Minibinder variants against an Actinomycetes GntR family transcriptional regulator

The binder covers a mostly helical surface of this GntR family regulator, where small hydrophobic side chains lie among positively charged ones and a strand runs along one edge. All structures and binding outcomes here come from computation, not experiment.

Target sequence: MQIVVDHDATEPPYEQVRRQVAAQAADGTLGPGARIPTVRALADTLGLAVNTVAKAYRVLEAEGVVETLGRRGTFIRSRTLTPDASEAAGTAADAYVAQLRRLGLARSEAIRLIEDRWP

Starting binder, 72 residues: SRMSRFVDYWFNNDNGEFAKIFSPEELKLIEDIGLFFYEEADGPGDDPELLAEYERRAKEFEERYERARRAQ

Predicted complex (target, then binder):
Amino acid sequence: MQIVVDHDATEPPYEQVRRQVAAQAADGTLGPGARIPTVRALADTLGLAVNTVAKAYRVLEAEGVVETLGRRGTFIRSRTLTPDASEAAGTAADAYVAQLRRLGLARSEAIRLIEDRWP
Amino acid sequence: SRMSRFVDYWFNNDNGEFAKIFSPEELKLIEDIGLFFYEEADGPGDDPELLAEYERRAKEFEERYERARRAQ
């Protein structure tokens, strides 16, 4: 991921970060499911205040560009989904996890099964 | 909730208002708290003692910030 911040521009630094991440997600440079740096790591790399990068990530999450999974990190989403499509995907995932747990499969096996079957 | 309001203040502190109100040591803690609630908190089970302490400190910082703003 390549982000360039122009401190002389009138565009706020957080918007410069937000815009560049969104553009790279849209053009496929950052593919779906790609992990992006932590807020602290990116702030350190760019020489920005931590809350400036956090603000950018919050806006990207609200726009559906990224998803924050806590300690597991922040990831590029496939695309901006409608609320209905987002709910449908969540319901399908819940059903999959519930069924595999009933079969006694571990989390790693569930992930591997998806990878094996994904066309 | 009330944690959301302090985090919102933190996100919007682009002009250095916090530096006019809080000491350097407090600013370091505020950063840790902001990131904890934004990026690291997965729920009550991760570290309940740390969560409780950060909620208490965030509330204190929120009240001080709001009080300082009203005084201006």
């Amino acid at each position: 991921m390549q982000i360039v911040v122009d401190h002389d521009a009138t565009e706020p630094p957080y918007e410069q970060v937000r815009r560049q991440v969104a553009a790279q997600a849209a053009d496929g440079t950052l593919g779906p499911g790609a992990r992006i740096p932590t807020v602290r790591a990116l702030a350190d790399t760019l020489g920005l205040a931590v809350n400036t990068v956090a603000k950018a990530y919050r806006v990207l999450e609200a726009e559906g560009v990224v998803e924050t999974l806590g300690r597991r990190g922040t990831f590029i989403r496939s695309r901006t989904l409608t609320p209905d499509a987002s709910e449908a995907a969540g319901t399908a995932a819940d059903a999959y996890v519930a069924q595999l747990r009933r079969l006694g499969l571990a989390r790693s096996e569930a992930i591997r099964l998806i990878e094996d079957r994904w066309p | 909730s009330r944690m959301s309001r302090f985090v919102d203040y933190w996100f919007n502190n682009d002009n250095g208002e916090f530096a006019k109100i809080f000491s350097p040591e407090e600013l370091k803690l505020i950063e840790d708290i902001g990131l904890f609630f934004y990026e690291e908190a997965d729920g009550p089970g991760d570290d309940p003692e740390l969560l409780a302490e950060y909620e208490r400190r965030a509330k204190e910082f929120e009240e001080r910030y709001e009080r300082a703003r009203r005084a201006q």

On the target, Val39, Val50 and Ala54 form the hydrophobic patch, bordered by Arg40, Asn51, Lys55 and Arg58. The binder meets it mainly with helices 1 and 3. Each variant is made from, and compared with, the parent, meaning the best design so far. Its mutations carry forward only if it becomes the parent.

1. F11L and L51R change Phe11, which rests against target Ala54, Lys55 and Arg58, and Leu51, which has no stable target contact. Predicted affinity is about the same. Leu11 touches only Ala54 and binder Arg51 stays out of the interface, so the ring's wider reach seems dispensable.

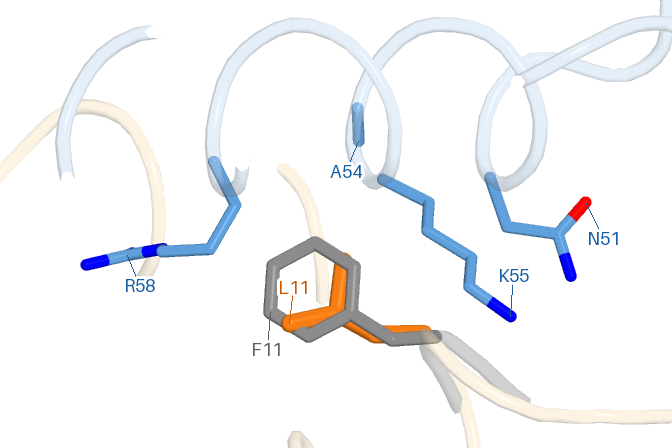
F11L beside target Asn51, Ala54, Lys55 and Arg58, with the old side chain gray, the new one orange and target residues blue. These views use one predicted model apiece and draw its polar contacts as dashes; some don't hold up in repeat predictions, and the text doesn't count them.

2. D32Q replaces a helix 3 aspartate that forms a salt bridge with target Arg40. Predicted affinity is lower. The variant cannot be placed reliably on the target, probably because a neutral amide cannot replace the charge pairing.

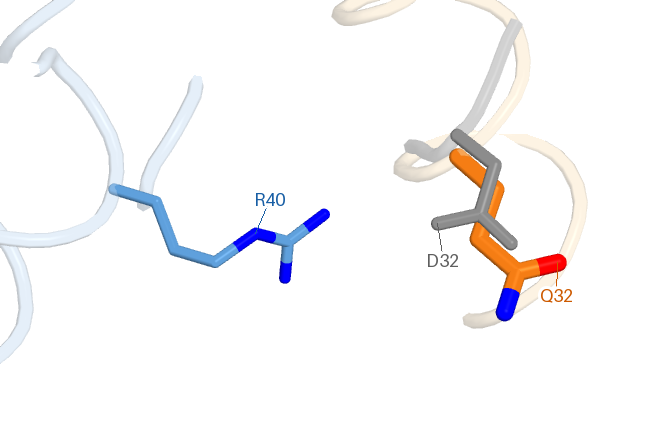
D32Q beside target Arg40.

3. N12W alters a helix 1 asparagine that hydrogen-bonds to target Lys55. Predicted affinity hardly moves. Trp12 lies against target Lys55 and Val59, and binder Glu40 gains a backbone hydrogen bond to target Arg71, while Phe11 loses Lys55. The gains and losses may cancel.

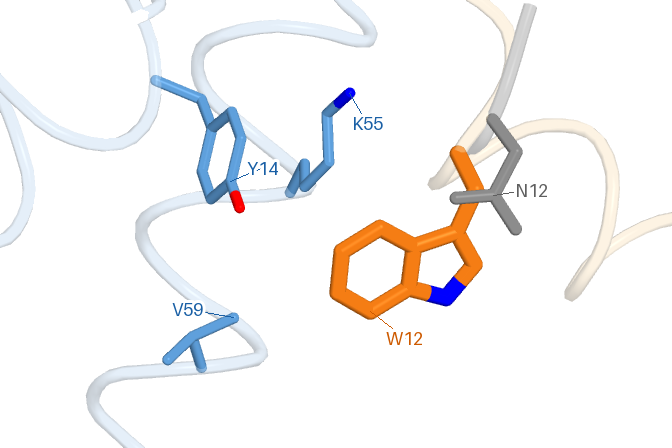
N12W with target Tyr14, Lys55 and Val59.

4. E31Y removes a helix 3 glutamate that pairs with target Arg40 and leans on Val50. The variant has lower predicted affinity. Its position on the target is uncertain, and the lost negative charge is a likely cause.

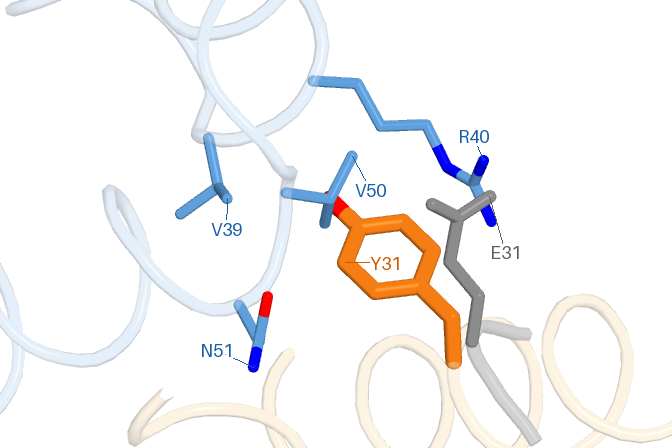
E31Y laid onto the parent's pose, near target Val39, Arg40, Val50 and Asn51.

5. W10Q accompanies F11L in helix 1. Trp10 covers target Val50, Asn51 and Ala54 and makes a backbone hydrogen bond to Asn51, while Phe11 meets Ala54, Lys55 and Arg58. Predicted affinity is lower, and no dependable complex emerges. Since F11L is tolerated in variant 1, suspicion falls on losing the broad indole ring.

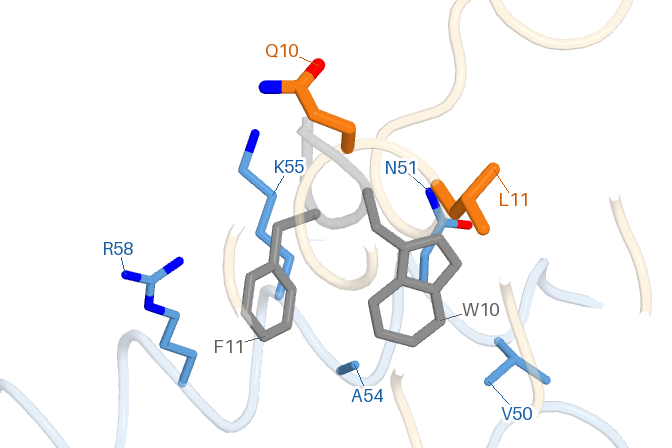
W10Q and F11L laid onto the parent's pose, near target Val50, Asn51, Ala54, Lys55 and Arg58.

6. E31R reverses the charge of the glutamate contacting target Arg40 and Val50. The result is lower predicted affinity, with no clear binding geometry. Two facing arginines would plausibly repel.

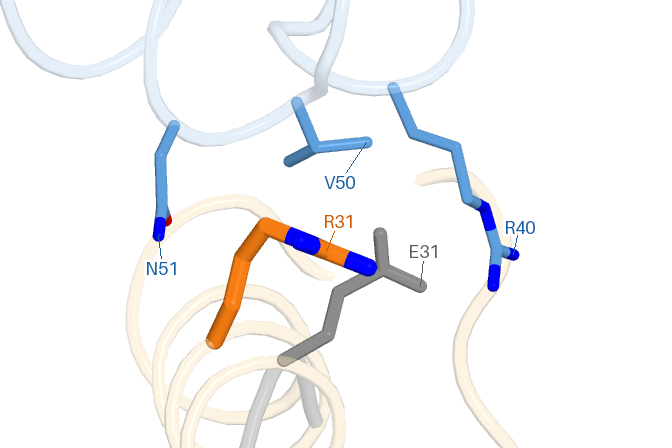
E31R with target Arg40, Val50 and Asn51.

7. E31I and E39F make two helix 3 glutamates hydrophobic: Glu31, at target Arg40 and Val50, and Glu39, at target Val39. Predicted affinity comes out lower, and the binder's placement is unresolved. Losing the Arg40 salt bridge would fit the other Glu31 variants, though E39F may contribute.

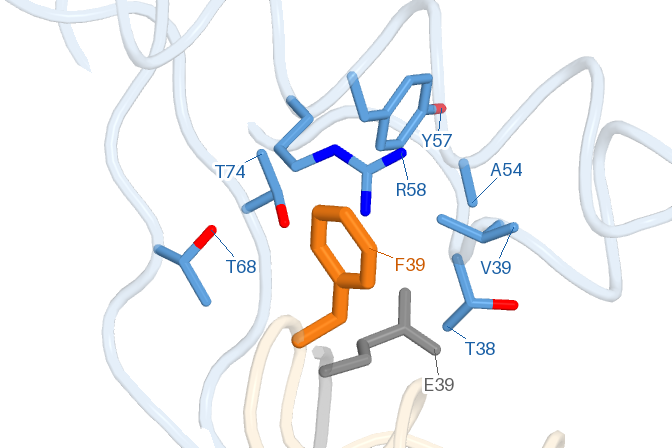
E39F among target residues including Val39, Tyr57, Arg58 and Thr68.

8. Y38L replaces a helix 3 tyrosine that lies against target Tyr57 and Arg58 and hydrogen-bonds to their backbone. Predicted affinity is higher, and this variant becomes the parent. Leu38 contacts target Ala54 and Arg58. A compact aliphatic side chain may fit the patch well enough to outweigh the lost hydrogen bonding.

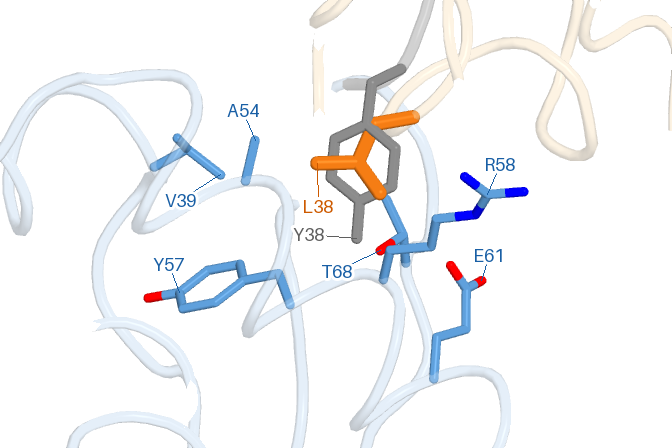
Y38L among target residues including Ala54, Tyr57 and Arg58.

9. M3Y and E39Y put tyrosines at Met3, a loop residue grazing target Arg58, and Glu39, which in this parent rests on target Thr68. The pair gives lower predicted affinity. There is no trustworthy model of the complex; crowding by a ring is possible, but neither mutation is tested alone.

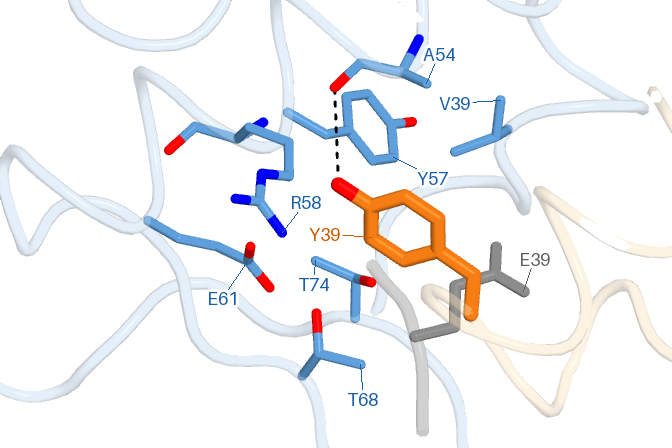
E39Y among target residues including Val39, Tyr57 and Thr68.

10. N13D and G43E add acids to two loops. Asn13 makes a backbone hydrogen bond to target Asn51, and Gly43 has no lasting contact. Predicted affinity is much higher, and both mutations enter the parent. Asp13 keeps the same bond, while Glu43 just brushes target Leu69 and Gly70. These contacts do not explain so large a gain; attraction to the positively charged surface might.

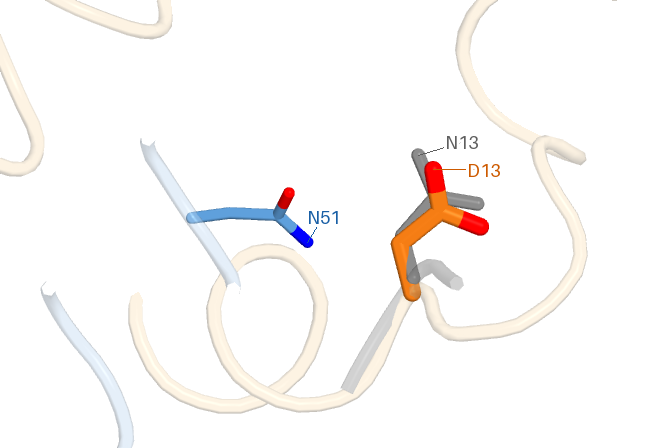
N13D beside target Asn51.

11. D8Y and F11L change helix 1 at Asp8, salt-bridged to target Arg58, and Phe11, against target Ala54, Lys55 and Arg58. Predicted affinity is essentially unchanged. Tyr8 finds no stable partner, Leu11 keeps the phenylalanine's contacts, and binder Leu38 loses Ala54. The Asp8 salt bridge appears to add little.

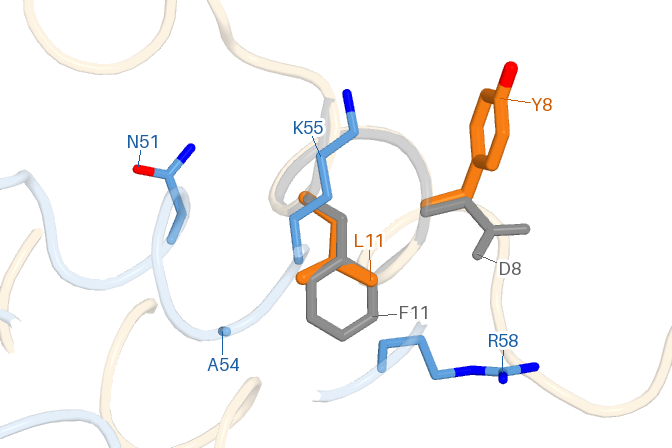
D8Y and F11L with target Asn51, Ala54, Lys55 and Arg58.

12. D13S swaps the loop aspartate whose backbone bonds to target Asn51. Predicted affinity is much lower. Ser13 keeps that bond and adds another to Asn51, but binder Asp8 and Asp14 lose their salt bridges to target Arg58 and Lys55, respectively. With both asparagine and serine faring worse, the negative charge probably matters, perhaps also by positioning the loop.

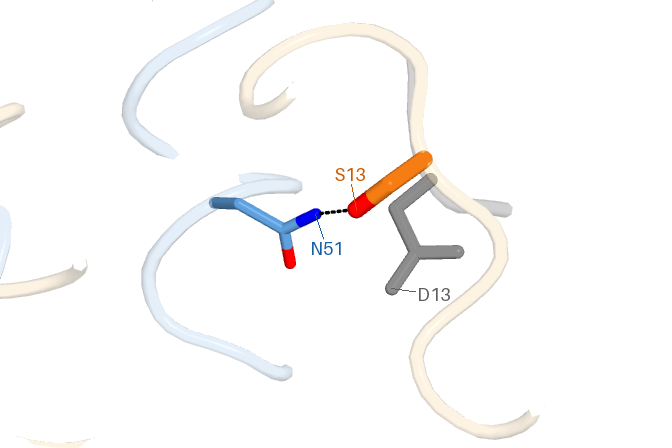
D13S beside target Asn51.

13. E43S shortens the loop glutamate that lightly touches target Leu69 and Gly70. Predicted affinity stays level. Ser43 makes no persistent contact, which suggests that N13D supplies most of the gain in variant 10.

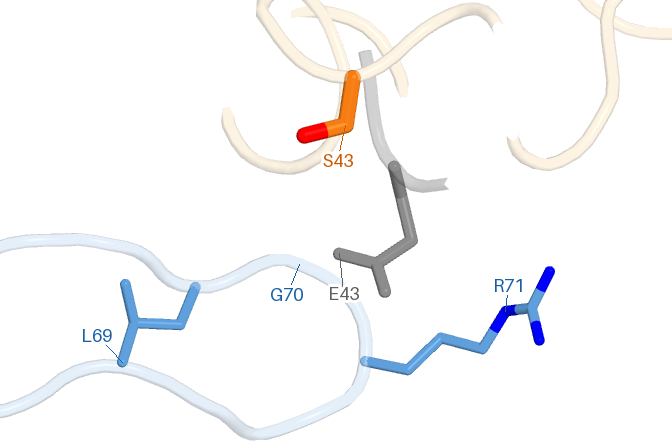
E43S with target Leu69, Gly70 and Arg71.

14. F11L and L38W alter two residues that share target Ala54 and Arg58, with Phe11 also reaching Lys55. Much lower predicted affinity follows. Leu11 loses Lys55, and Trp38 trades Ala54 for target Tyr57. Binder Glu39 leaves target Thr68 for a backbone hydrogen bond with Arg71, which also pairs with binder Glu43, while Asp13 loses its bond to target Asn51. As F11L is tolerated in variants 1 and 11, the bulky tryptophan probably displaces the binder.

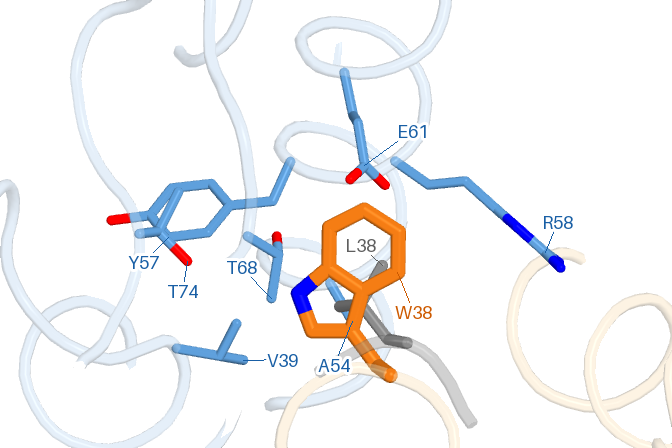
L38W among target residues including Ala54, Tyr57 and Arg58.

15. N12F and L38F replace Asn12, hydrogen-bonded to target Lys55, and Leu38, on target Ala54 and Arg58. Predicted affinity is lower. Phe12 meets target Lys55 and Val59, Phe38 meets target Val39, Tyr57 and Arg58, and binder Glu39 shifts from Thr68 to Val39. The mutations are not separated, but a ring is tolerated at position 12 in variant 3, and every ring tried at 38 misses Ala54, which points to Phe38.

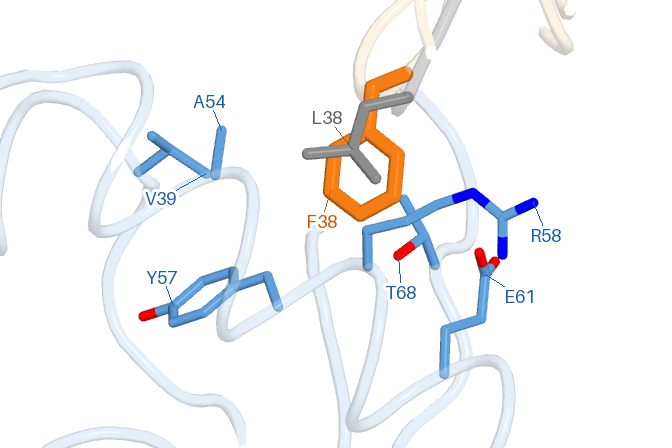
L38F among target residues including Val39, Ala54, Tyr57 and Arg58.

16. W10L exchanges the tryptophan spanning target Val50, Asn51 and Ala54 for leucine. This single mutation gives much lower predicted affinity, and no reliable bound structure. Together with variant 5, it suggests that the site needs the indole's broad surface, beyond hydrophobicity alone.

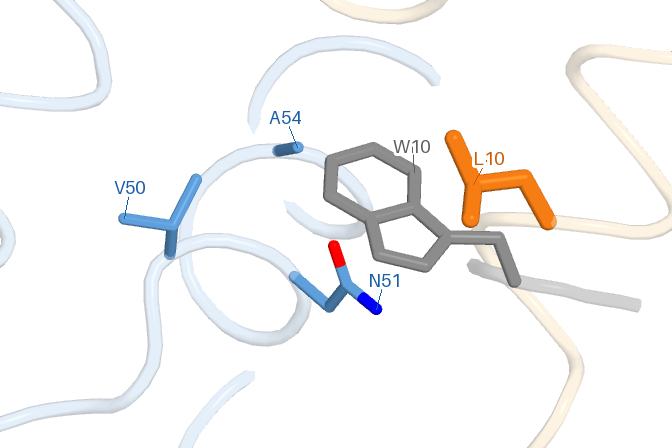
W10L with target Val50, Asn51 and Ala54.

17. E31M and L38Q change Glu31, at target Arg40 and Val50, and Leu38, at target Ala54 and Arg58. Predicted affinity is much lower, and the binding geometry is uncertain. Methionine cannot form the salt bridge and glutamine brings a polar group to the hydrophobic patch, so either or both may be responsible.

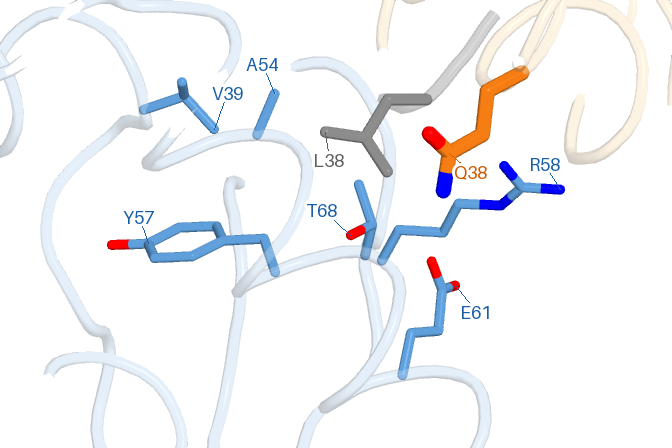
L38Q laid onto the parent's pose, near target residues including Ala54, Tyr57 and Arg58.

18. K59R changes a helix 4 lysine with no regular target contact. Predicted affinity is similar to the parent's. The arginine also stays clear of the target and keeps the charge, which likely explains the result.

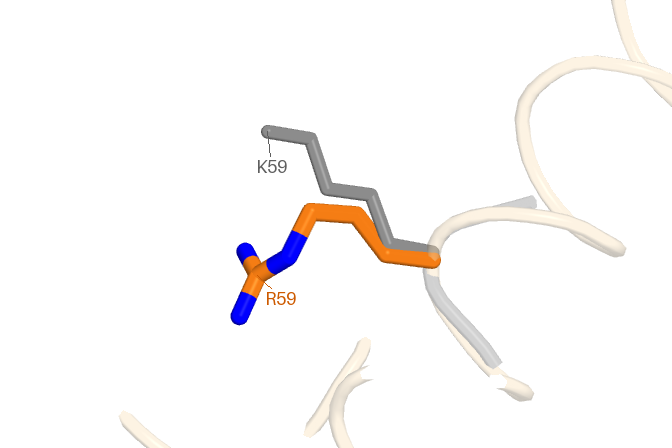
K59R, with no target residue close enough to draw.

19. D8L and D46A replace two salt-bridged aspartates: Asp8 in helix 1, paired with target Arg58, and Asp46 in a loop, paired with target Arg71. Predicted affinity is higher, and both mutations are kept. Leu8 only grazes Arg58, and Ala46 has no stable contact. The contacts do not account for the gain, and neither mutation can be credited alone.

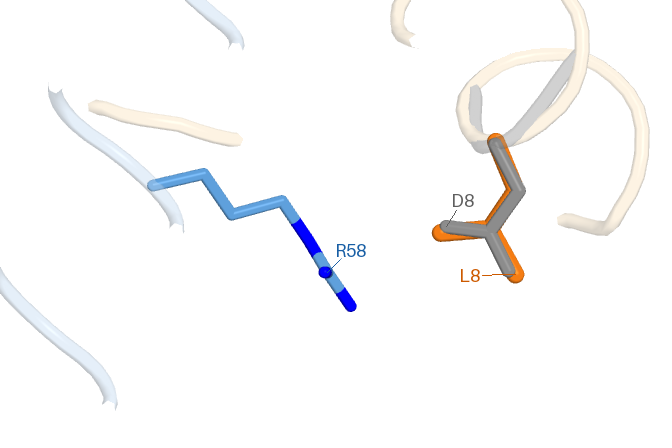
D8L beside target Arg58.

Variant 19 is the best design overall, carrying D8L, N13D, Y38L, G43E and D46A. Its predicted affinity is much higher than that of the starting binder, and its interface is modelled with confidence.

Final binder: SRMSRFVLYWFNDDNGEFAKIFSPEELKLIEDIGLFFLEEADEPGADPELLAEYERRAKEFEERYERARRAQ

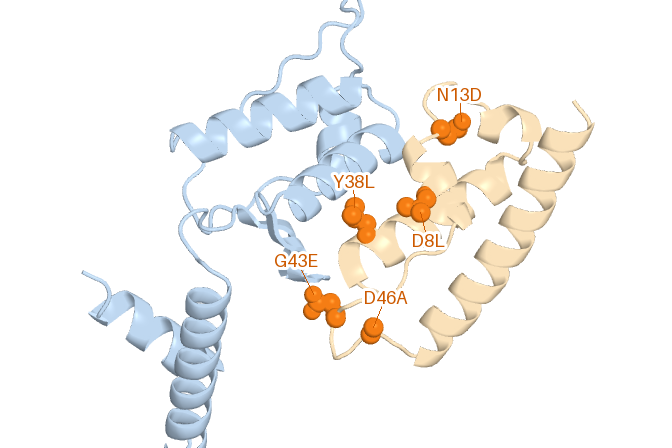
The final complex, with the target pale blue, the binder pale orange and side chains that differ from the start as orange spheres.

Against this target, the predictions favor closely fitted hydrophobic side chains surrounded by well-placed acids. Binder Trp10 covers target Val50, Asn51 and Ala54, and a compact Leu38 sits on Ala54 and Arg58. Position 11 accepts phenylalanine or leucine. Binder Leu35, never varied, covers target Val39, Arg40 and Val50. The favored acids are Glu31 and Asp32, facing target Arg40, and Asp13 by target Asn51, next to the untested Asp14 that pairs with target Lys55. At the edge, binder Glu39 and Glu43 lie along the target strand from Thr68 to Gly70.

Binder positions 8, 12 and 43 tolerate change, and the salt bridges from 8 and 46 appear dispensable. The predictions disfavor shrinking Trp10 or removing the charge at 13, 31 or 32. They also argue, largely from paired mutations, against aromatic or polar side chains at 38 and aromatic ones at 39.